# Tuning a nanobody against ribosomal protein uL29

The target is large ribosomal subunit protein uL29 from the Patescibacteria group: MKRKDTLKELRAKSAEALVRERATLATHLRDLAFKLSSNQLKDVRKVREAKTRLARVNAVLAEKATA

The starting binder is a nanobody (VHH): QVQLQESGGGLVQAGGSLTLSCAVSGLTSDLLAVGWFRQAPGKEREFVAAIFWSSGSTYYTDSVKGRFTISRDNAKNTVFLQMNSLKPEDTAVYYCAASDDSGFFSAFDDENYIYWGQGTQVTVSS

In silico complex, binder last:
């Protein structure tokens, strides 16, 4: 259930839904960064997961803009 | 485990106000966000509002912006939805939902929320 399934899911979403997801991912990353800087984040892999998802959202948005 | 219990639903006239409460109990140290969703008869469950647990950042669906306010009591693990200028189309069962930051990507998607309350009915009569 990996990268291939994630991109298929994202490509099925509208551009509007992806823009909304991007906004909440940005907030999520800010919260994770705060937890990390205050030594409150027990699982640092959550930062990589959220960053990876954001990168994929941006890639799919770029695909939709050039179609 | 996190448990959620909604309260504050009821019958109200159009133009009126209600405040919904969501009591959050259990292991809350990993919570990322708490949201409100609603489901009207014959419709899909839809996003209403969300608040991020630590930052206090809020998000709303367009149809409730300016009328609904989501907030959190810092002293208690309670989230509120203040609903003003209620319309008949706001009639629905309102659900409180919560997620941790594992696999959470969009505050707008109910599939990103792990914990759910049982719902409270809000009925707005014209």
């Amino acid at each position: 259930m990996k990268r291939k399934d994630t991109l298929k899911e994202l490509r099925a979403k509208s551009a509007e839904a992806l823009v909304r997801e991007r906004a909440t991912l940005a907030t999520h990353l800010r919260d994770l960064a705060f937890k990390l800087s205050s030594n409150q984040l027990k699982d640092v892999r959550k930062v990589r997961e959220a960053k990876t998802r954001l990168a994929r959202v941006n890639a799919v948005l770029a695909e939709k803009a050039t179609a | 485990q996190v448990q959620l219990q909604e309260s504050g639903g009821g019958l109200v006239q159009a133009g009126g106000s209600l405040t919904l409460s969501c009591a959050v109990s259990g292991l809350t140290s990993d919570l990322l966000a708490v949201g409100w969703f609603r489901q009207a008869p014959g419709k899909e469950r839809e996003f209403v509002a969300a608040i991020f647990w630590s930052s206090g950042s809020t998000y709303y669906t367009d149809s409730v912006k300016g009328r609904f306010t989501i907030s959190r009591d810092n002293a208690k693990n309670t989230v509120f939805l203040q609903m003003n200028s209620l319309k008949p189309e706001d009639t629905a069962v309102y659900y409180c939902a919560a997620s941790d930051d594992s696999g959470f990507f969009s505050a707008f998607d109910d599939e990103n929320y792990i914990y759910w309350g049982q719902g409270t009915q809000v009925t707005v009569s014209s």

The site is mostly helical. Target residues Arg20 to Lys35 mix charged side chains with small ones such as Ala23, Thr24 and Thr27, and Lys46, Glu49 and Arg53 lie nearby. The nanobody reaches them with its three binding loops, CDR1, CDR2 and CDR3. All structures and binding outcomes here are computed, and none is measured.

Numbering runs sequentially along each chain, not by an antibody scheme. Changes are always in the binder, and the residues they are said to contact are the target's. Each trial modifies the reference, the best design so far, and is compared with it.

## Trial 1

Ser57Tyr and Tyr59Thr alter CDR2, and Ser106Tyr alters CDR3. Ser57 grazes Thr27, and Ser106 rests against Glu21. Tyr59 covers Ala23, Thr24 and Thr27, hydrogen bonding to Thr27 and the Ala23 backbone.

Predicted affinity is lower, so the starting design remains the reference. The variant has no reliable pose from which to read contacts, but threonine is probably too short to cover the same stretch of helix.

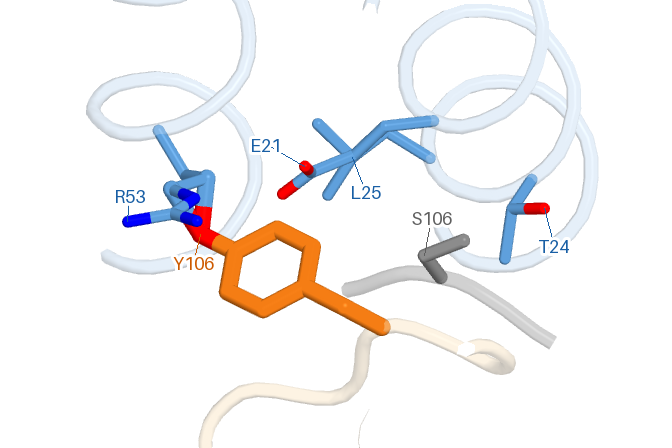
Ser106Tyr near target Glu21, Thr24, Leu25 and Arg53, with the old side chain gray, the new one orange and target residues blue. These views use one predicted model apiece and draw its polar contacts as dashes; the text goes by what most predictions agree on, which may be fewer bonds.

## Trial 2

The changes are Leu31Ile in CDR1 and Ser102Asp and Ala107Thr in CDR3. Leu31 brushes Lys35, and Ser102 lightly touches Lys46 and Glu49. Ala107 sits against Thr24 and hydrogen bonds to it through the binder's backbone.

The variant is dropped, with lower predicted affinity and an uncertain placement. Threonine may crowd the close approach to Thr24, and the new aspartate could be repelled by Glu49.

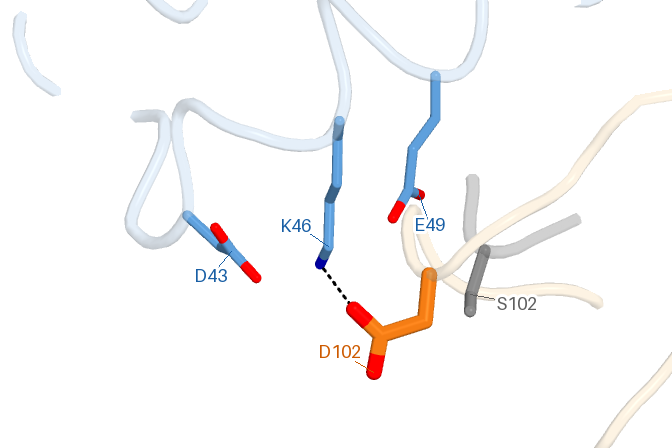
Ser102Asp beside target Asp43, Lys46 and Glu49.

## Trial 3

Phe52Ser in CDR2 joins Gly103Gln and Phe108Tyr in CDR3. Phe52 lies against Thr27 and His28, Gly103 just reaches Glu49, and Phe108 leans on Arg20 and Thr24.

Predicted affinity falls, and the reference stands. No trustworthy complex emerges. Trading a ring for serine plausibly leaves a gap at position 52, while replacing glycine could restrict how CDR3 bends.

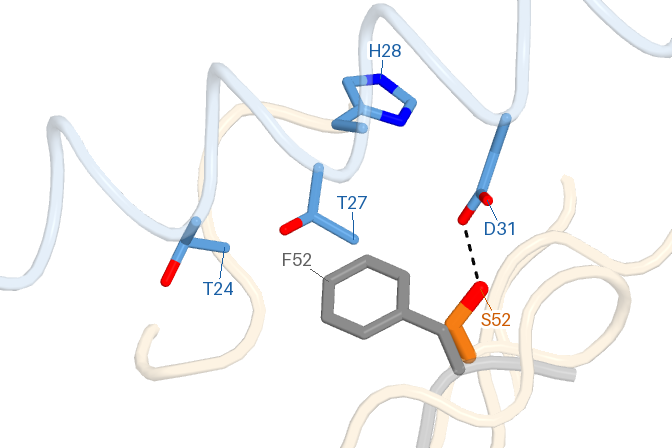
Phe52Ser with target Thr24, Thr27, His28 and Asp31.

## Trial 4

This trial combines Phe52Gly, Asp101Ala and Phe104Tyr. Phe52 contacts Thr27 and His28. In CDR3, Asp101 touches His28 and forms a salt bridge, a pairing of opposite charges, with Lys46. The Phe104 backbone hydrogen bonds to His28.

Predicted affinity is lower, and nothing is kept. The binding arrangement is unresolved, but glycine cannot fill a ring's space and alanine cannot form a salt bridge, so either loss could contribute.

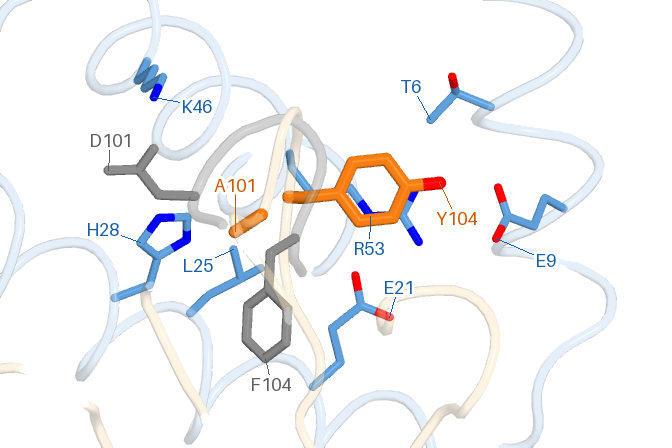
Phe104Tyr and Asp101Ala laid onto the reference pose, with target residues including Leu25, His28 and Lys46.

## Trial 5

Next come Phe52Leu, Asp101Glu and Phe105Lys. Phe52 meets Thr27 and His28, and Asp101 pairs with Lys46. Phe105, in CDR3, spreads across Glu21, Leu25, Glu49 and Arg53, with its backbone hydrogen bonded to Thr24.

The reference stays, since the variant's predicted affinity is lower. Its pose is uncertain. Leucine and glutamate preserve the old chemistry but perhaps not the fit, and lysine might be repelled by Arg53 despite the nearby acids.

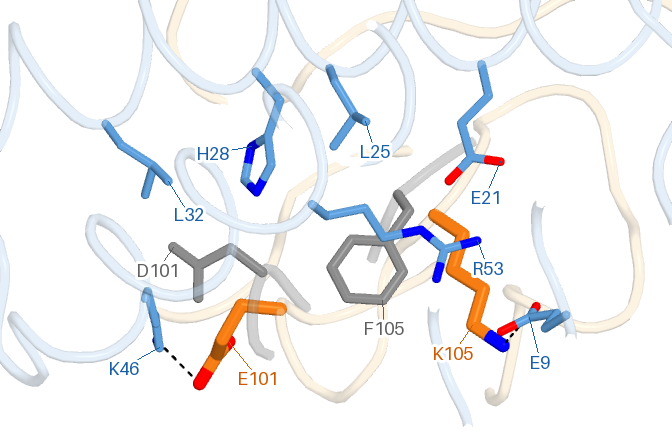
Phe105Lys and Asp101Glu amid target residues including Glu21, His28, Lys46 and Arg53.

## Trial 6

Phe105Val, Ser106Asp and Ala107Arg alter consecutive CDR3 residues. Phe105 spans Glu21, Leu25, Glu49 and Arg53, Ser106 contacts Glu21, and Ala107 nestles against Thr24.

Again predicted affinity is lower, and the changes are discarded. With no dependable pose, chemistry offers only suspects: an aspartate beside the negative Glu21, and a long arginine where alanine fitted closely.

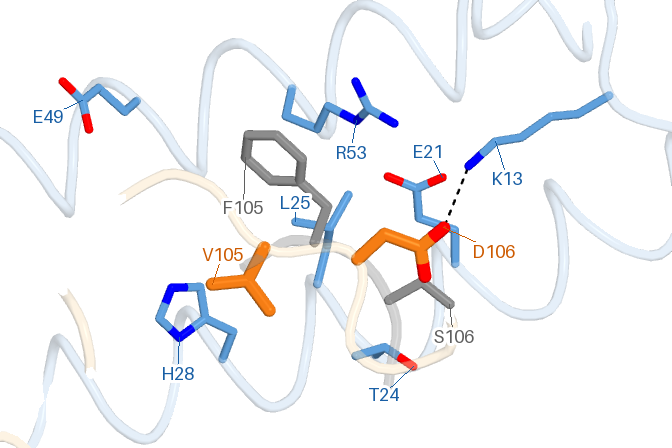
Phe105Val and Ser106Asp near target residues including Glu21, Thr24, Leu25 and Arg53.

## Trial 7

Each loop receives a change: Leu31Arg, Tyr59Ser and Asp109Gly. Leu31 skims Lys35, and Tyr59 covers Ala23, Thr24 and Thr27. Asp109 forms a salt bridge with Lys13 but also sits near the like-charged Glu21.

The result is lower predicted affinity and no change of reference. The binder cannot be placed with confidence. As in trial 1, removing the ring at position 59 may be costly, and arginine adds positive charge near Lys35.

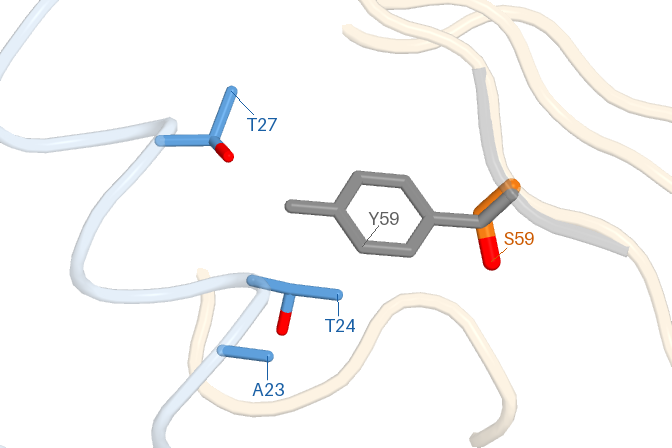
Tyr59Ser laid onto the reference pose, beside target Ala23, Thr24 and Thr27.

## Trial 8

Here the changes are Ser54Lys in CDR2, Asp101Asn and Ser106His. Ser54 makes glancing contact with Asp31 and Lys35, Asp101 pairs with Lys46, and Ser106 touches Glu21.

Predicted affinity comes out lower, and the variant is set aside without a convincing pose. Asparagine keeps aspartate's shape but lacks its charge, so losing the attraction to Lys46 is one plausible cause.

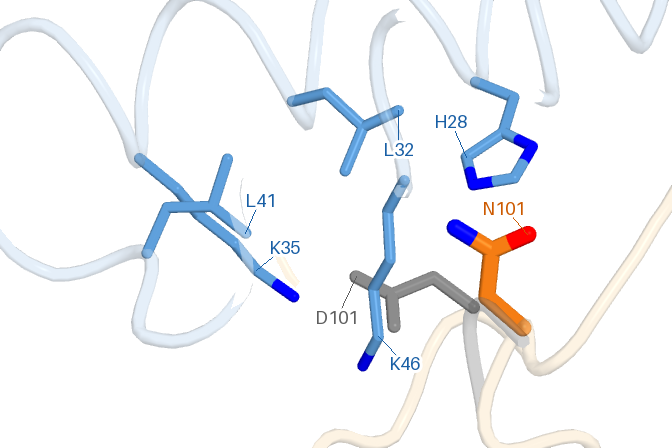
Asp101Asn laid onto the reference pose, with target His28, Leu32, Lys35, Leu41 and Lys46.

## Trial 9

Ser54Thr and Ser55Phe in CDR2 accompany Phe105Thr. Ser54 is at the fringe of Asp31 and Lys35, Ser55 hydrogen bonds to Asp31, and Phe105 reaches across Glu21, Leu25, Glu49 and Arg53.

Predicted affinity is higher, and this variant becomes the reference. Thr54 takes over the hydrogen bond to Asp31 and touches Phe34. Phe55 settles against Arg30 and Phe34, while Thr105 keeps only the Arg53 contact. Elsewhere, the binder's Ser29 gains a backbone hydrogen bond to Lys35. Phe104 gains contact with Thr24 but loses its bond to His28, and Asp109 parts from both Lys13 and Glu21.

Covering the target's nonpolar Phe34 probably helps, although no change can be credited alone.

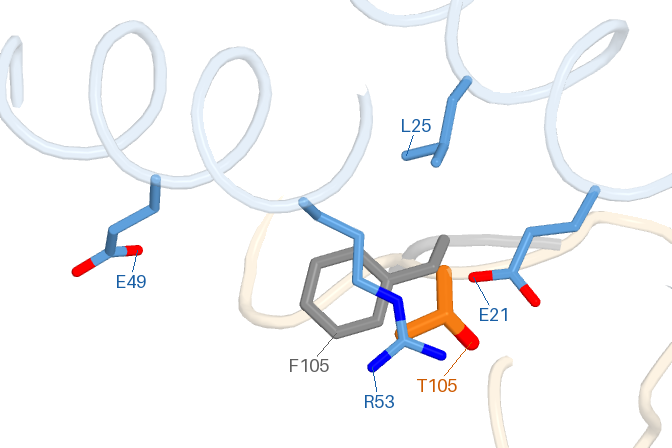
Phe105Thr with target Glu21, Leu25, Glu49 and Arg53.

## Trial 10

Leu31Trp, Phe55Tyr and Thr105Asp are tried together. Leu31 now makes a backbone hydrogen bond to Lys35, Phe55 contacts Arg30 and Phe34, and Thr105 touches Arg53.

Predicted affinity is far lower, so the trial 9 design stays. No clear pose is available to explain this. Aspartate could pair with Arg53, but it would also approach Glu21, and the bulky tryptophan might displace CDR1.

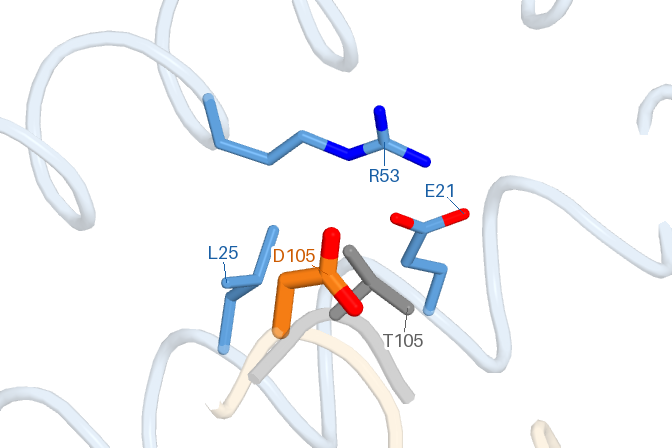
Thr105Asp near target Glu21, Leu25 and Arg53.

## Trial 11

This variant carries Leu31Lys, Tyr59Leu and Phe108Leu. The Leu31 backbone bonds to Lys35, Tyr59 lies over Ala23, Thr24 and Thr27, and Phe108 rests on Arg20 and Thr24.

A large drop in predicted affinity rules it out, and its position on the target is uncertain. Leucine is hydrophobic but lacks a broad, flat face, which may matter on both sides of Thr24. The lysine could also be repelled by Lys35.

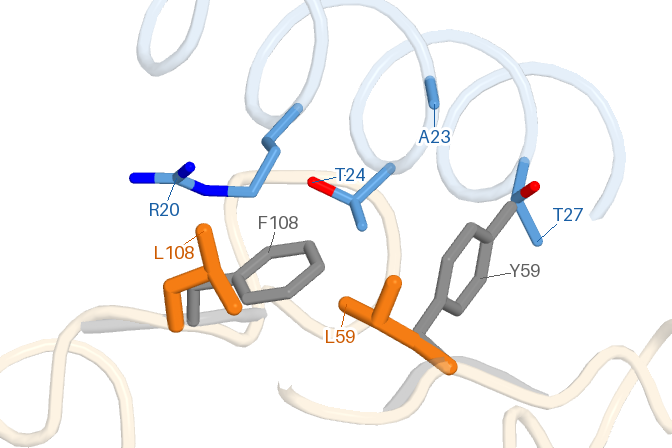
Tyr59Leu and Phe108Leu laid onto the reference pose, with target Arg20, Ala23, Thr24 and Thr27.

## Trial 12

Phe55Ser restores a starting residue, alongside Phe104Tyr and Thr105Tyr. Phe55 contacts Arg30 and Phe34, Phe104 touches Thr24 and His28, and Thr105 meets Arg53.

Predicted affinity is lower, and the reference holds. Tyr104 makes a backbone hydrogen bond to His28. Tyr105 makes one to Thr24 and lies against Leu25 and Arg53. Ser55, however, only grazes Thr27 and Asp31, and Thr54 loses its hydrogen bond to Asp31. The new CDR3 contacts apparently fail to offset a looser CDR2.

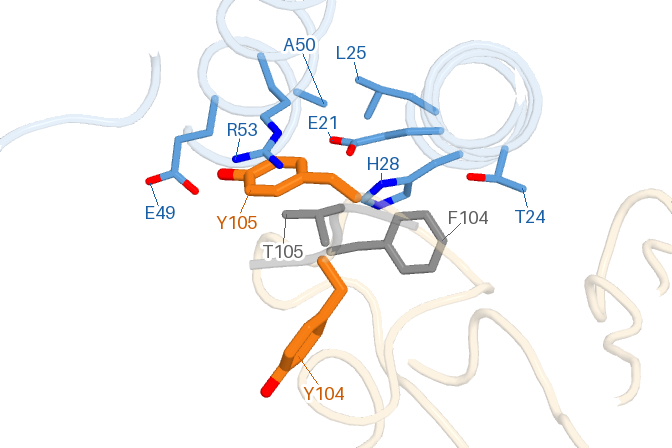
Thr105Tyr and Phe104Tyr among target residues including Thr24, Leu25, His28 and Arg53.

## Trial 13

Phe104Asp, Thr105Asn and Ala107Arg all fall in CDR3. Phe104 touches Thr24 and His28, Thr105 contacts Arg53, and Ala107 sits against Thr24 with a backbone hydrogen bond.

The variant is rejected with much lower predicted affinity. No reliable complex is obtained, but burying new charges against the helix could be expensive, since they must shed water. Arginine at position 107 also features in the trial 6 loss.

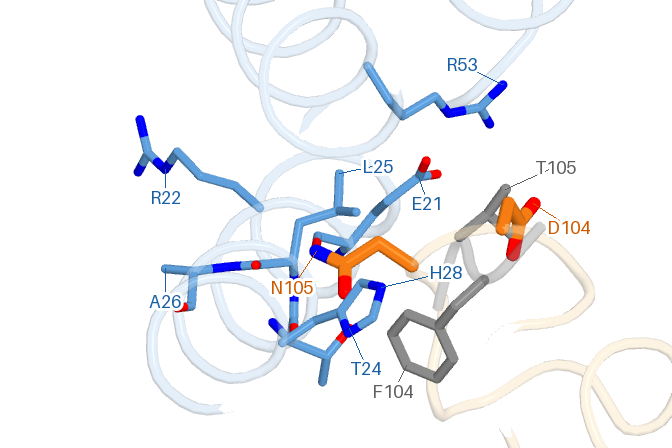
Phe104Asp and Thr105Asn laid onto the reference pose, with target residues including Glu21, Thr24, His28 and Arg53.

## Trial 14

Ser29Trp in CDR1 comes with Phe55Gln and Thr105Leu. Ser29 hydrogen bonds through its backbone to Lys35 and through its side chain to the Gln40 backbone. Phe55 meets Arg30 and Phe34, and Thr105 meets Arg53.

Predicted affinity drops steeply, leaving the reference in place. The pose is unresolved. Tryptophan removes the serine hydroxyl, and polar glutamine is probably a poorer partner for Phe34.

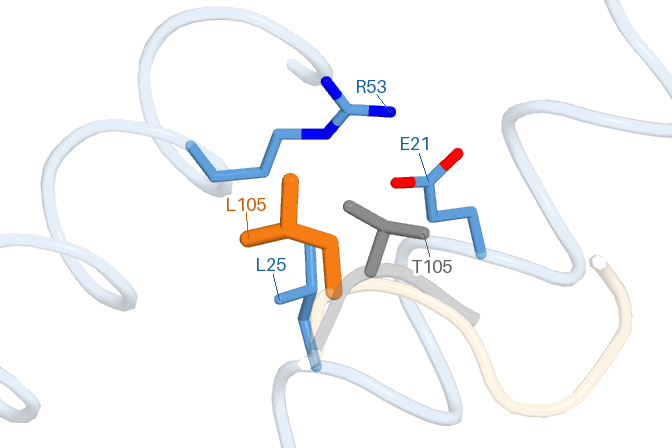
Thr105Leu beside target Glu21, Leu25 and Arg53.

## Trial 15

The changes are Phe52Ile, Asp101Ala and Ala107Asn. Phe52 now lies against Thr24 and Thr27, and Ala107 against Thr24. Asp101 touches the target's Leu32 and forms salt bridges with Lys35 and Lys46, though it is near the like-charged Asp31.

Predicted affinity is far lower, and none of these is kept. The variant lacks a credible pose. Any relief from repulsion by Asp31 seems outweighed, perhaps by the lost salt bridges or a poorer fit around Thr24.

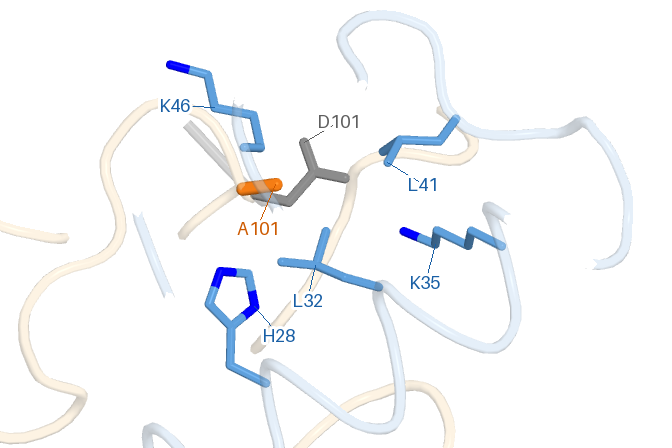
Asp101Ala with target His28, Leu32, Lys35, Leu41 and Lys46.

## Trial 16

Leu32Gln in CDR1 joins Phe55Leu and Tyr59Phe. The binder's Leu32 touches His28 and Asp31, and Phe55 contacts Arg30 and Phe34. Tyr59 covers Ala23, Thr24 and Thr27, with hydrogen bonds to Thr27 and the Ala23 backbone.

Predicted affinity is far higher, making this the new reference. Gln32 hydrogen bonds to His28 and Asp31, which leucine's side chain cannot do. Leu55 keeps Arg30 and Phe34 and adds Asp31. Phe59 covers the same patch as tyrosine without its hydrogen bonds, suggesting that the ring matters more than the hydroxyl. Phe52 and Thr54 also close in on Asp31, and Thr54 now bonds to it through the backbone instead of the side chain.

A better fit around Asp31 is a likely reason, though the individual contributions cannot be separated.

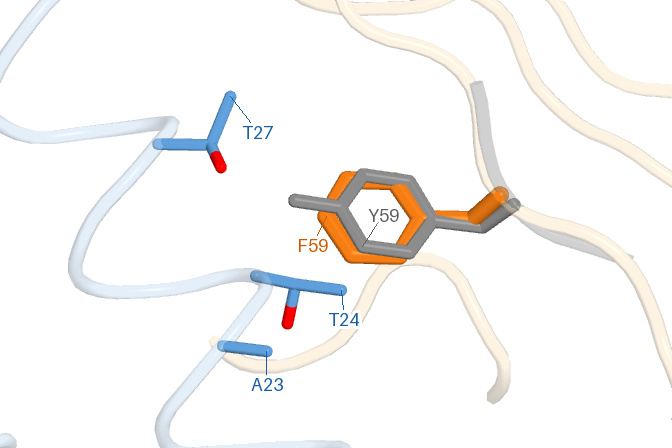
Tyr59Phe against target Ala23, Thr24 and Thr27.

## Trial 17

Phe59His, Thr105Asn and Phe108Thr come next. Phe59 covers Ala23, Thr24 and Thr27, and Phe108 contacts Arg20 and Thr24. Thr105 now touches Glu21 and Arg53, with a backbone hydrogen bond to Thr24.

The trial 16 design stays, as predicted affinity is much lower. The variant has no dependable placement. Smaller, more polar replacements for both phenylalanines probably cover the helix less well.

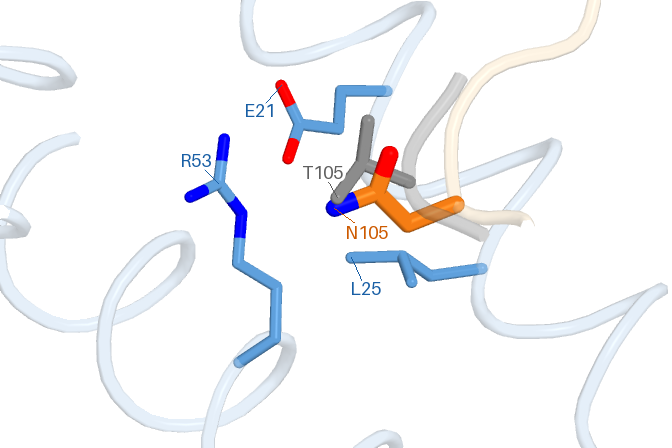
Thr105Asn laid onto the reference pose, near target Glu21, Leu25 and Arg53.

## Trial 18

This trial makes Ser29Ala, Phe52Gly and Phe108Ile. The Ser29 backbone bonds to Lys35, Phe52 spans Thr24, Thr27, His28 and Asp31, and Phe108 leans on Arg20 and Thr24.

Predicted affinity is far lower, and the changes are not retained. No firm pose results. Alanine could keep the backbone bond, so the missing rings are likelier causes, especially the central one at position 52.

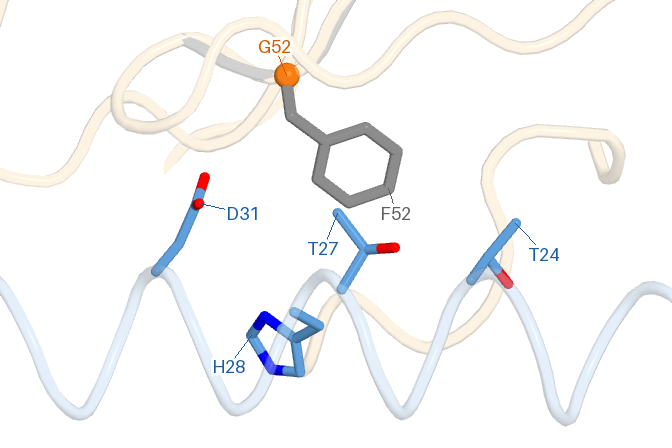
Phe52Gly laid onto the reference pose, with target Thr24, Thr27, His28 and Asp31.

## What this target wants from a binder

The best design comes from trial 16: QVQLQESGGGLVQAGGSLTLSCAVSGLTSDLQAVGWFRQAPGKEREFVAAIFWTLGSTFYTDSVKGRFTISRDNAKNTVFLQMNSLKPEDTAVYYCAASDDSGFTSAFDDENYIYWGQGTQVTVSS

It carries Leu32Gln, Ser54Thr, Ser55Leu, Tyr59Phe and Phe105Thr. Its predicted affinity is far higher than that of the starting design, and its modelled interface is moderately confident.

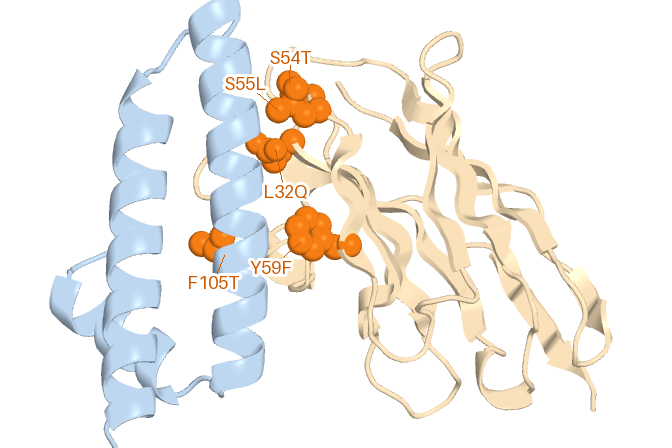
The whole final complex, with the target pale blue, the binder pale orange and side chains that differ from the start as orange spheres.

Because changes always come in groups, preferences at single positions are inferences. The predictions favor phenylalanine at binder positions 52, 59 and 108, covering the target helix around Thr24 and Thr27, with Phe104 against His28. They favor Gln32 as a hydrogen bonding partner for the target's His28 and Asp31, and Thr54 with a hydrophobic residue at 55, leucine in the best design, beside the target's Phe34.

In CDR3, they favor a negative Asp101 facing the target's Lys35 and Lys46, and small residues at 102 and 105 to 107. There, Ser102 hydrogen bonds to Lys46, while the Thr105 and Ala107 backbones bond to Thr24. Size alone does not explain position 105, since variants with valine or asparagine also lose.

The predictions argue against removing the rings at 52, 59 and 108, replacing Asp101, enlarging Ala107, putting a polar residue at 55, or adding charges at positions 104 to 107.